The target was enterobactin synthase component D: MVPPLSLVQAMAQAILPTGVAVAIRDAHGDVSQLFAEERAAVLRAVPSRQAEFAAGRQAARQALLHLGQGPIGLPVAESRGPGWPAGFTGSISHCRGAVIAIAARLTPERGPVGIDIEEATALEVDLWGSICTPSELAWLDDQPDAGRRVKVIFSIKEAVYKAQYPITQTMLDFHDVEVIALEPSGSFEVAIATDALKKVTGRFRASDQFIVAFASAGNAAP

The starting design was an 85-residue minibinder: MTIEERMKFYKNKGRELYRKIKEELKKLSFQKELEKLADELGKELEEIIEDYKINGKEKEIELNRKAILVVVKLESLYVEVKEMN

A model of the two together, with the target as the first chain:
Amino acid sequence: MVPPLSLVQAMAQAILPTGVAVAIRDAHGDVSQLFAEERAAVLRAVPSRQAEFAAGRQAARQALLHLGQGPIGLPVAESRGPGWPAGFTGSISHCRGAVIAIAARLTPERGPVGIDIEEATALEVDLWGSICTPSELAWLDDQPDAGRRVKVIFSIKEAVYKAQYPITQTMLDFHDVEVIALEPSGSFEVAIATDALKKVTGRFRASDQFIVAFASAGNAAP
Amino acid sequence: MTIEERMKFYKNKGRELYRKIKEELKKLSFQKELEKLADELGKELEEIIEDYKINGKEKEIELNRKAILVVVKLESLYVEVKEMN
Repeated sequence: MVPPLSLVQAMAQAILPTGVAVAIRDAHGDVSQLFAEERAAVLRAVPSRQAEFAAGRQAARQALLHLGQGPIGLPVAESRGPGWPAGFTGSISHCRGAVIAIAARLTPERGPVGIDIEEATALEVDLWGSICTPSELAWLDDQPDAGRRVKVIFSIKEAVYKAQYPITQTMLDFHDVEVIALEPSGSFEVAIATDALKKVTGRFRASDQFIVAFASAGNAAP
Repeated sequence: MTIEERMKFYKNKGRELYRKIKEELKKLSFQKELEKLADELGKELEEIIEDYKINGKEKEIELNRKAILVVVKLESLYVEVKEMN
């Protein structure tokens, strides 16, 4: 069996475009390595949550270092995610003791990005309506393993949420995002209900253990 | 469903999942990491419920999002633990 961190690495590398750096770490980070400006966000969290937060910031700094940005504090921003340094975009996600962070330079061709990782477990039918639009539910009626497909849709919408927020500053509901294309290759397109941004694209990969979804707001929409 | 109705659903569903997870974990031995994870998720759910009572009008979309994320994590954990039995 491939170790979980190695599997997540391989899945991420299969879906991330050139120019997006990634780092994956165990979720047992070293709280003593947090920058002063990062500590306030986890001051009252239990030790395991503090360690997970530290692992996320360590992974984010590692991804930034791959792009030539030296170590820097990443306090919690107004978005509730990390405050990325000027000229950069990035995203952090965790599950099952693993943390994944991505980072990229913002360019005319590359807008904000988002990453999500989930356990590849099927969701029970009573949760499907909370996550899926009526159109998505109709599509699922024809599909085997529908509960896992809902989990894929959930992960896609999480990645999209993170990618769109820097542009729209909108706290979207799950029904404000609709998957309008989902290819066997893992490429997807979603429509979102905002004025500033109408579509987000990305890629996902699923295995028996994990789902990893990457979204880019891109440079295609004003 | 209104956001208030969704929050009530997430509260009830999350508490039910937590109880079921604890029940399944009693049938297993040497699962202290899963028990710790379950207890952390249960605590997070209760904090969201309490925050909603205090700040629901001002934070209702944010807390709705947090609630469904926790419920999805609890569901995922329940499926995993049940499959181990």

The site on the target combined hydrophobic side chains (Leu123, Leu127, Phe154, Met171, Phe174) with acidic ones (Glu124, Asp126, Glu158, Asp173) and several arginines. The binder lay against it mainly through helix 2, with further contacts from helix 1. The structures, and the binding outcomes judged from them, were computed rather than measured.

Design 1 made the mutation Asn64Leu in helix 2, where the asparagine only grazed target Asp173. In this binder, the mutation boosted predicted binding. Leucine also just brushed Asp173, and binder Ile68 lost contact with target Ser130, so the contacts did not explain the gain; leucine's greater preference for helices may have helped. This became the best design so far, and Leu64 was carried forward.

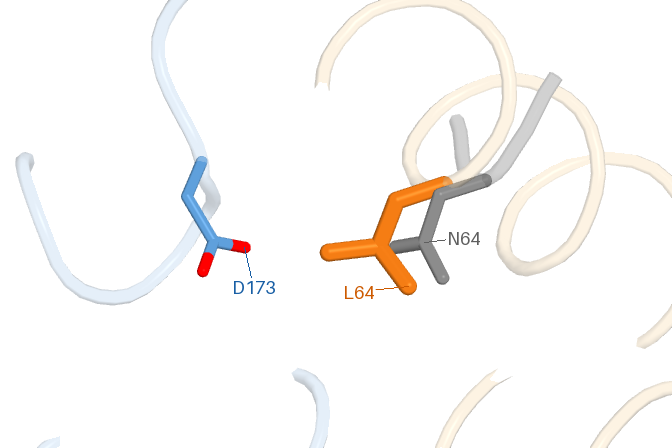
Asn64Leu beside target Asp173, with the old side chain gray, the new one orange and the target blue. The close-ups each come from a single predicted structure, whose polar contacts are dashed; the discussion ignores those that don't recur across predictions.

Design 2 combined Glu40Pro and Leu64Phe in helix 2. Glu40 had touched target Val46 and hydrogen-bonded to Ser48, while Leu64 skirted Asp173. The complex was predicted to form less readily than with design 1. Proline kept the Val46 contact but lost the hydrogen bond, and phenylalanine found no lasting partner. Proline may have strained the helix, although neither mutation was tested alone.

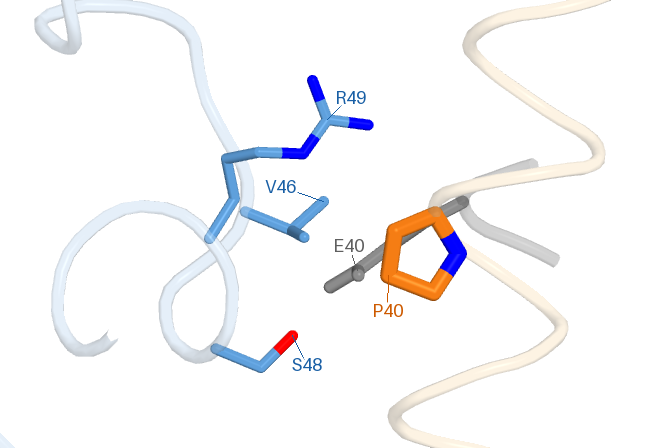
Glu40Pro with target Val46, Ser48 and Arg49.

Design 3 paired Glu33Leu with Glu75Gly, also in helix 2. Glu33 had hardly reached target His28, whereas Glu75 lay against target Leu123, Glu124 and Leu127 and hydrogen-bonded to the Glu124 backbone. The predicted outcome was a large loss of affinity. Neither replacement held a contact, and Glu75, having more to lose, seemed the likelier source of the drop.

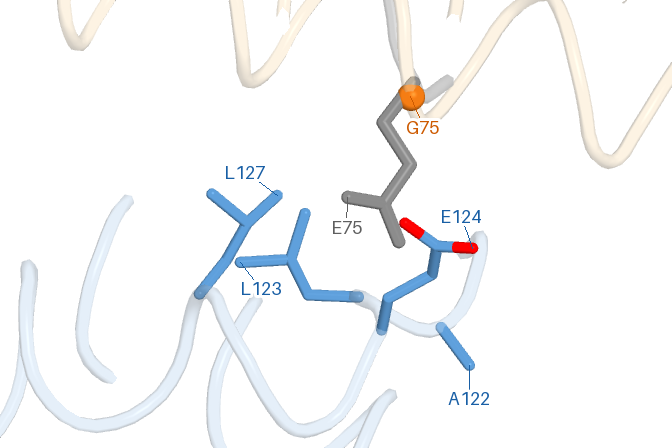
Glu75Gly with target Ala122, Leu123, Glu124 and Leu127.

Design 4 made Tyr10Leu in helix 1, replacing a tyrosine that rested on target Ser130 and hydrogen-bonded to it. The variant showed essentially unchanged binding in the prediction, and design 1 stayed the best so far. Leucine only skimmed target Leu127 and Ser130. Elsewhere, binder Arg6 gained a hydrogen bond to target His175, and binder Glu40 lost its contacts. The tyrosine's hydrogen bond appeared dispensable.

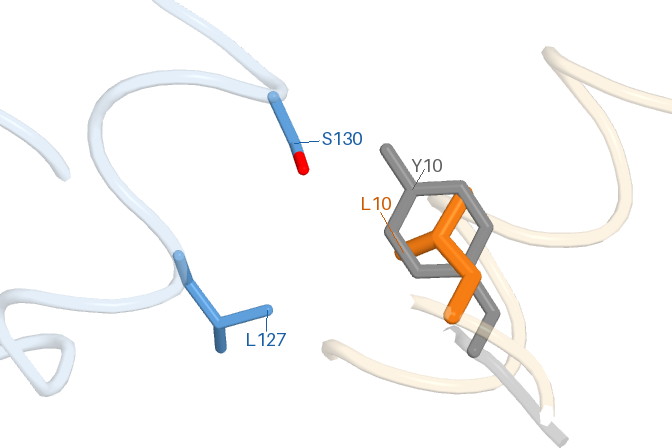
Tyr10Leu with target Leu127 and Ser130.

Design 5, Glu75Lys, reversed the charge of a residue that bonded to the target backbone but sat close to the acidic Glu124 and Asp126. After this mutation, the binder was expected to bind far more loosely. Lysine formed a salt bridge with target Glu124, yet gave up the backbone hydrogen bond and the Leu127 contact. Local fit apparently mattered more here than complementary charge.

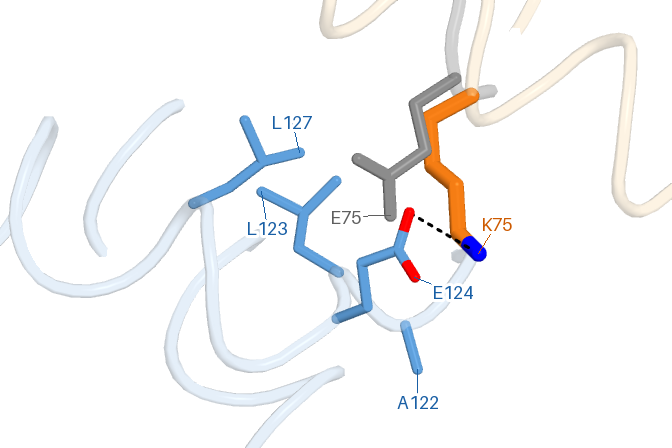
Glu75Lys with target Ala122, Leu123, Glu124 and Leu127.

Design 6 introduced Glu40Leu and Arg65Leu in helix 2. Glu40 had contacted target Val46 and Ser48; Arg65 had formed a salt bridge with target Glu158 and leaned on Tyr161. This was predicted to be a much poorer binder than the best design so far. It could not be placed reliably on the target, so its contacts were unknown. Losing the salt bridge was one plausible cause, but either mutation could have contributed.

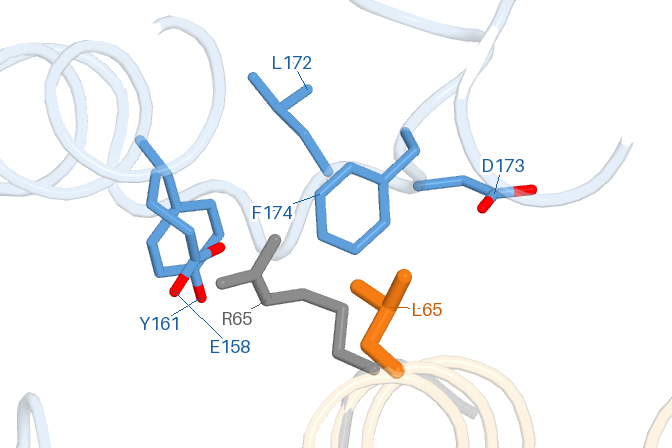
Arg65Leu, laid onto the earlier design's pose, with target Glu158, Tyr161 and Phe174.

Design 7 carried Glu62Asp and Ile68Glu in helix 2. Glu62 had paired with target Arg80 and touched Met171, and Ile68 had rested against target Phe174. Together the mutations greatly reduced predicted binding. Asp62 kept the salt bridge but lost Met171. Glu68 still touched Phe174 and hydrogen-bonded to target Ser130, which lost its bond to binder Tyr10. Burying a charge beside an aromatic ring may have been costly, though this was not isolated.

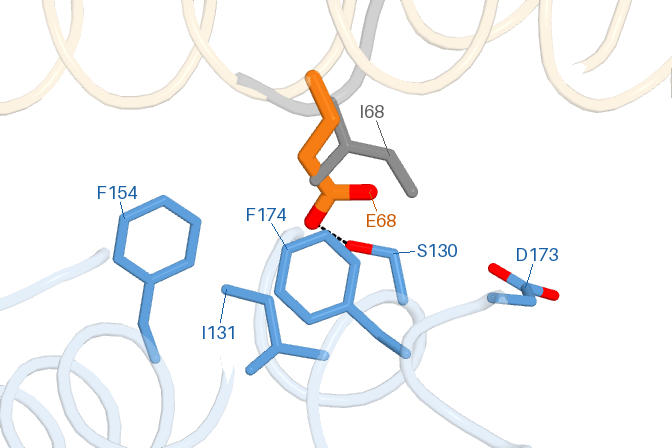
Ile68Glu with target Ser130, Ile131, Phe154, Asp173 and Phe174.

Design 8 joined Arg6Ser to Tyr10Leu in helix 1, where Arg6 had made a salt bridge with target Asp173 and Tyr10 a hydrogen bond with Ser130. The complex was predicted to form about as readily as with design 1, and neither mutation was kept. Ser6 made no persistent contact and Leu10 only faint ones, suggesting that neither polar interaction was essential.

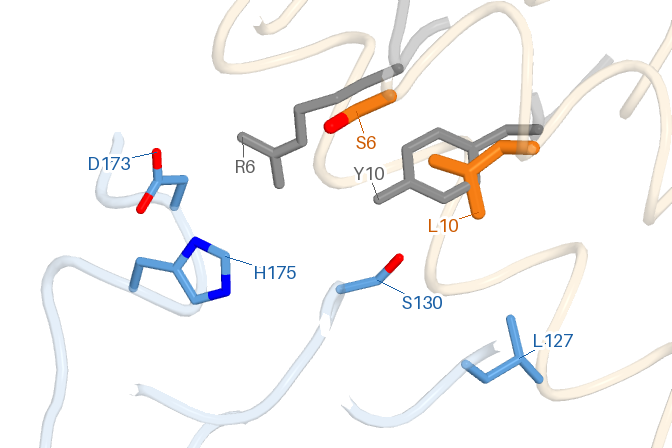
Tyr10Leu and Arg6Ser with target Leu127, Ser130, Asp173 and His175.

Design 9 made Tyr10Gln and Leu64Lys, changing the binder's partner for target Ser130 and the leucine near target Asp173. The predicted outcome was a loss of affinity. Glutamine preserved the hydrogen bond, though not the ring's packing, and lysine added a salt bridge to Asp173. Since Tyr10 had proved replaceable, removing Leu64 was the more suspect change, despite the new ion pair.

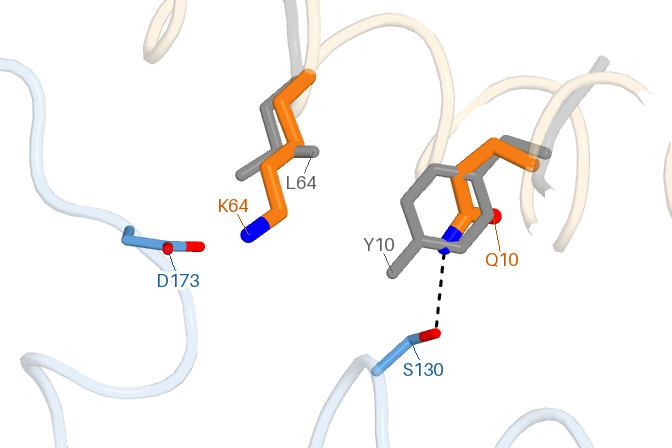
Tyr10Gln and Leu64Lys with target Ser130 and Asp173.

Design 10 combined Arg6Asn with Lys43Tyr. Arg6 had paired with target Asp173, while Lys43, in helix 2, had no regular partner on the target. The variant showed reduced binding in the prediction. Neither new residue engaged the target. Design 8 had lost the same salt bridge without penalty, so the contacts left this result unexplained.

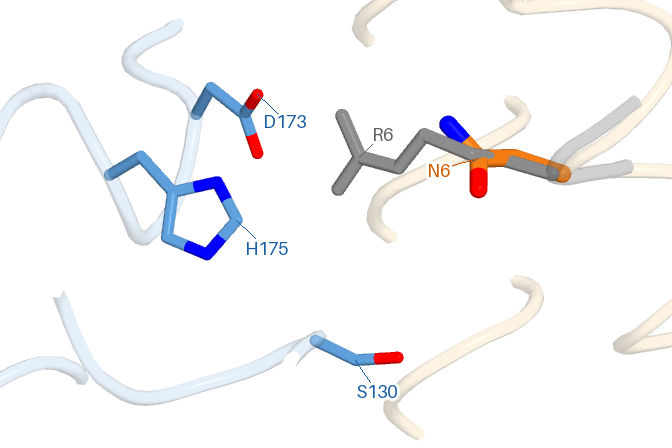
Arg6Asn with target Ser130, Asp173 and His175.

Design 11 made Leu69Arg in helix 2, where leucine lay against target Phe154 and Glu158. Afterward the binder was expected to bind much as before, and Leu69 was retained. Arginine kept both contacts and added a salt bridge to Glu158, while binder Arg65 reached target Phe174. The arginine's hydrocarbon stem probably stood in for leucine, with the cost of shedding water offsetting the new bridge.

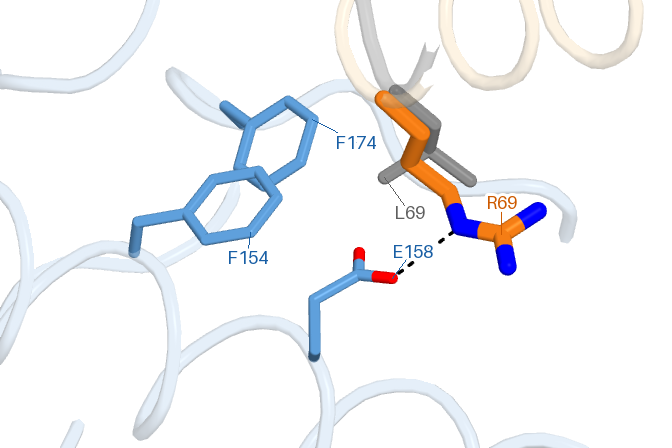
Leu69Arg with target Phe154, Glu158 and Phe174.

Design 12, Phe9Arg, replaced a helix 1 ring that covered target Asp126 and Leu127. It was predicted to be a poorer binder than the best design so far. Arginine hydrogen-bonded to the Asp126 backbone but lost both packing contacts, which suggested that this patch preferred nonpolar cover to an extra polar bond.

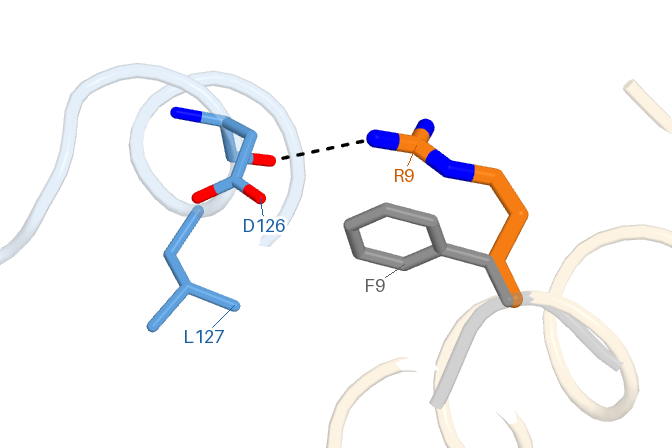
Phe9Arg with target Asp126 and Leu127.

Design 13, Ile68Val, trimmed one carbon from the side chain touching target Phe174. In this binder, the mutation reduced predicted binding. Valine still reached Phe174, so no partner was lost; the smaller side chain probably filled the space less snugly.

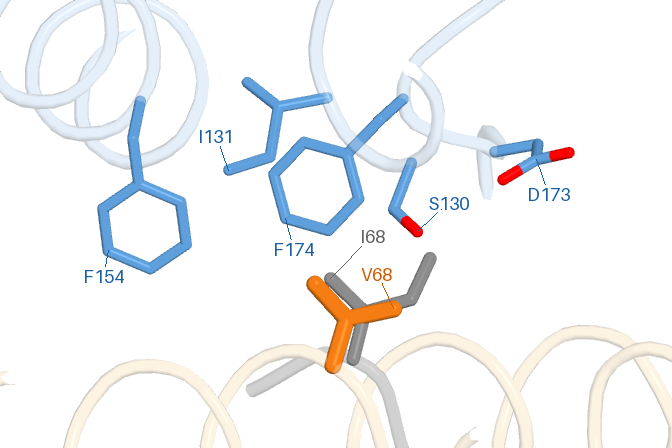
Ile68Val with target Ser130, Ile131, Phe154, Asp173 and Phe174.

Design 14 made Glu75Val and Glu80Tyr in helix 2. Glu75 had held the target around Glu124, and Glu80 had formed a salt bridge with target Arg96. The complex was predicted to form less readily. Valine touched only target Leu123, and tyrosine merely grazed target Met1. Each mutation removed a polar anchor, and either could have caused the decline.

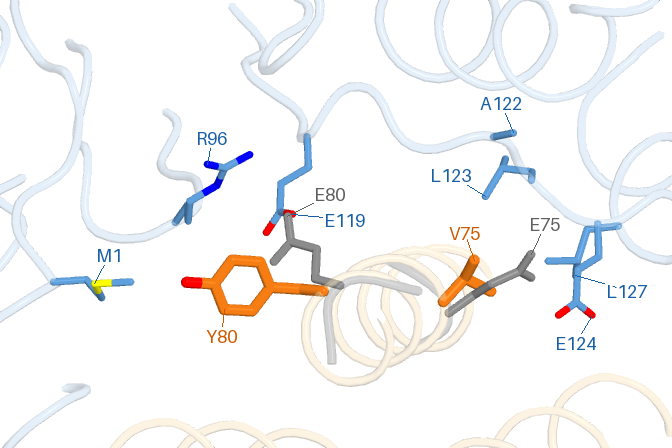
Glu75Val and Glu80Tyr with target Met1, Arg96, Leu123, Glu124 and Leu127.

Design 15 introduced Glu75Arg and Val79Arg in helix 2, where Glu75 had bonded to the backbone of target Glu124 and Val79 had rested on Thr121. The predicted outcome was a large loss of affinity. Arg75 formed salt bridges with target Glu124 and Asp126, and Arg79 hydrogen-bonded to target Thr121 and the Ala122 backbone. However, the binder shifted, losing contacts elsewhere, and the Glu124 backbone bond was gone. The long side chains may not have fitted the original arrangement.

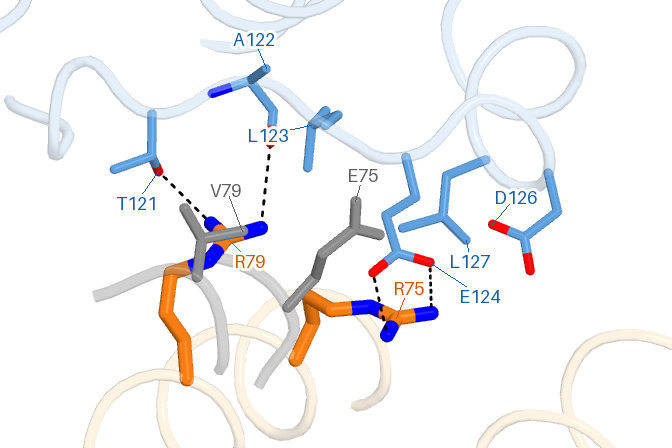
Glu75Arg and Val79Arg with target Thr121, Ala122, Glu124 and Asp126.

Design 16 made Ile61Tyr in helix 2, where isoleucine sat against target Met171. The variant showed reduced binding in the prediction. Tyrosine scarcely met the methionine, so the larger, flatter side chain seemed a poorer match for that surface.

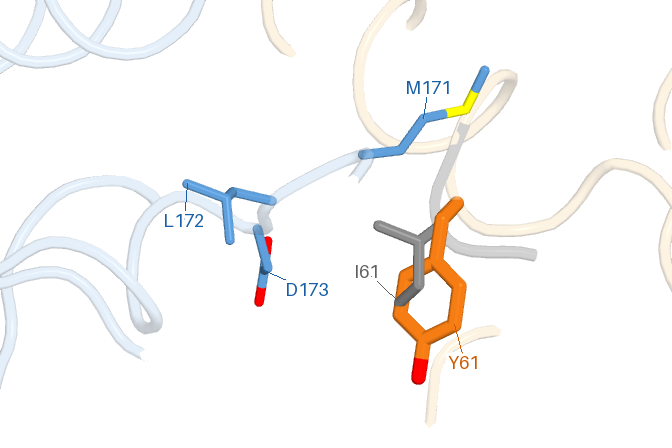
Ile61Tyr with target Met171, Leu172 and Asp173.

Design 17, still built on design 1, combined Tyr10Leu and Glu75Asn, replacing the hydrogen-bond partners of target Ser130 and the Glu124 backbone. After these mutations, the binder was expected to bind tighter. Asn75 hydrogen-bonded to the backbones of both target Ala122 and Glu124 while staying against Leu123 and Leu127. Leu10 only brushed Ser130, and binder Arg6 again engaged target His175. Because Tyr10Leu alone had been neutral, the gain pointed to Asn75, which probably benefited from gripping the loop without bringing a negative charge near the target's acids. Both mutations were carried forward in the new best design so far.

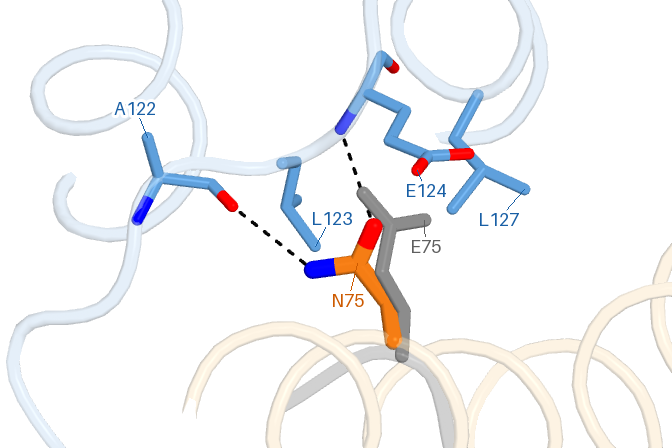
Glu75Asn with target Ala122, Leu123, Glu124 and Leu127.

Design 18 applied Ile68Lys and Asn75Glu to that binder, in which Ile68 touched target Phe174 and Asn75 held the loop backbone. It was predicted to be a far poorer binder than design 17. Lysine kept the Phe174 contact and paired with target Asp173, but the binder moved and Glu75 had no stable contact. Glutamate had been tolerated there in design 4, so Lys68 probably caused much of the disruption.

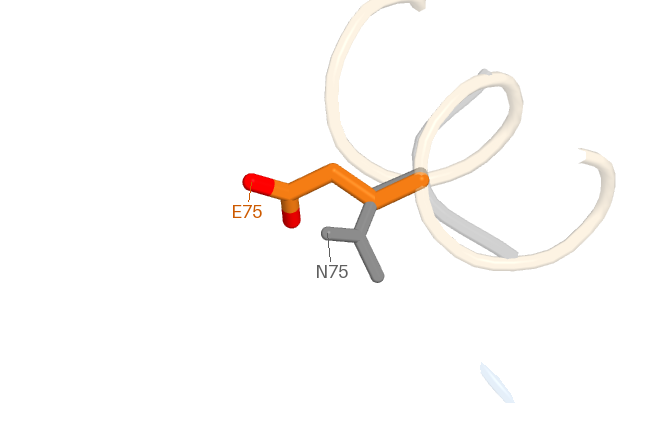
Asn75Glu, with the earlier binder laid onto the new pose and no target residue near enough to draw.

The best design overall was design 17, carrying Tyr10Leu, Asn64Leu and Glu75Asn. Its interface was modelled with confidence, and it was predicted to bind far better than the start. Its sequence was: MTIEERMKFLKNKGRELYRKIKEELKKLSFQKELEKLADELGKELEEIIEDYKINGKEKEIELLRKAILVVVKLNSLYVEVKEMN

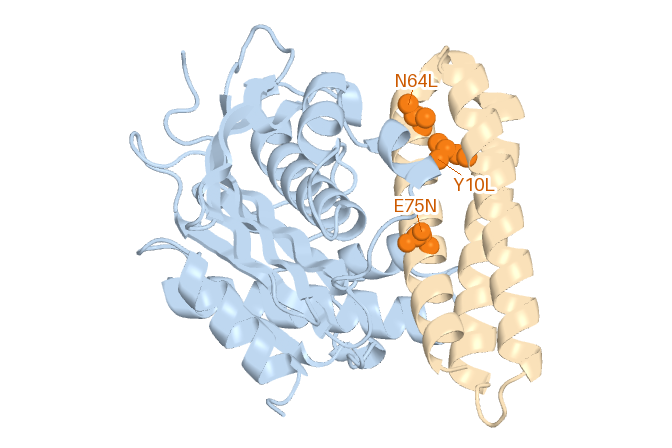
The whole final complex, with the target pale blue, the binder pale orange and side chains differing from the start as orange spheres.

Against this target, the predictions favored a short, neutral amide at binder position 75, able to hydrogen-bond to the backbone of target Ala122 and Glu124. They also favored well-fitted hydrophobic residues on the binder: Phe9 on target Leu127, Ile61 on Met171 and Ile68 on Phe174, with leucine at the marginal position 64. The best design retained salt bridges from binder Glu62, Arg65 and Glu80 to target Arg80, Glu158 and Arg96, respectively, although their separate worth was not established. Binder position 10 accepted leucine, position 69 arginine, and position 6 serine alongside Leu10.

The predictions disfavored designs with a positive charge or no backbone hydrogen bond at position 75, a charged or smaller residue at 68, arginine at 9 or tyrosine at 61. Despite the site's many acidic residues, no mutation that made a new salt bridge of its own came with better predicted binding; close packing and backbone hydrogen bonds to the loop were the better guide.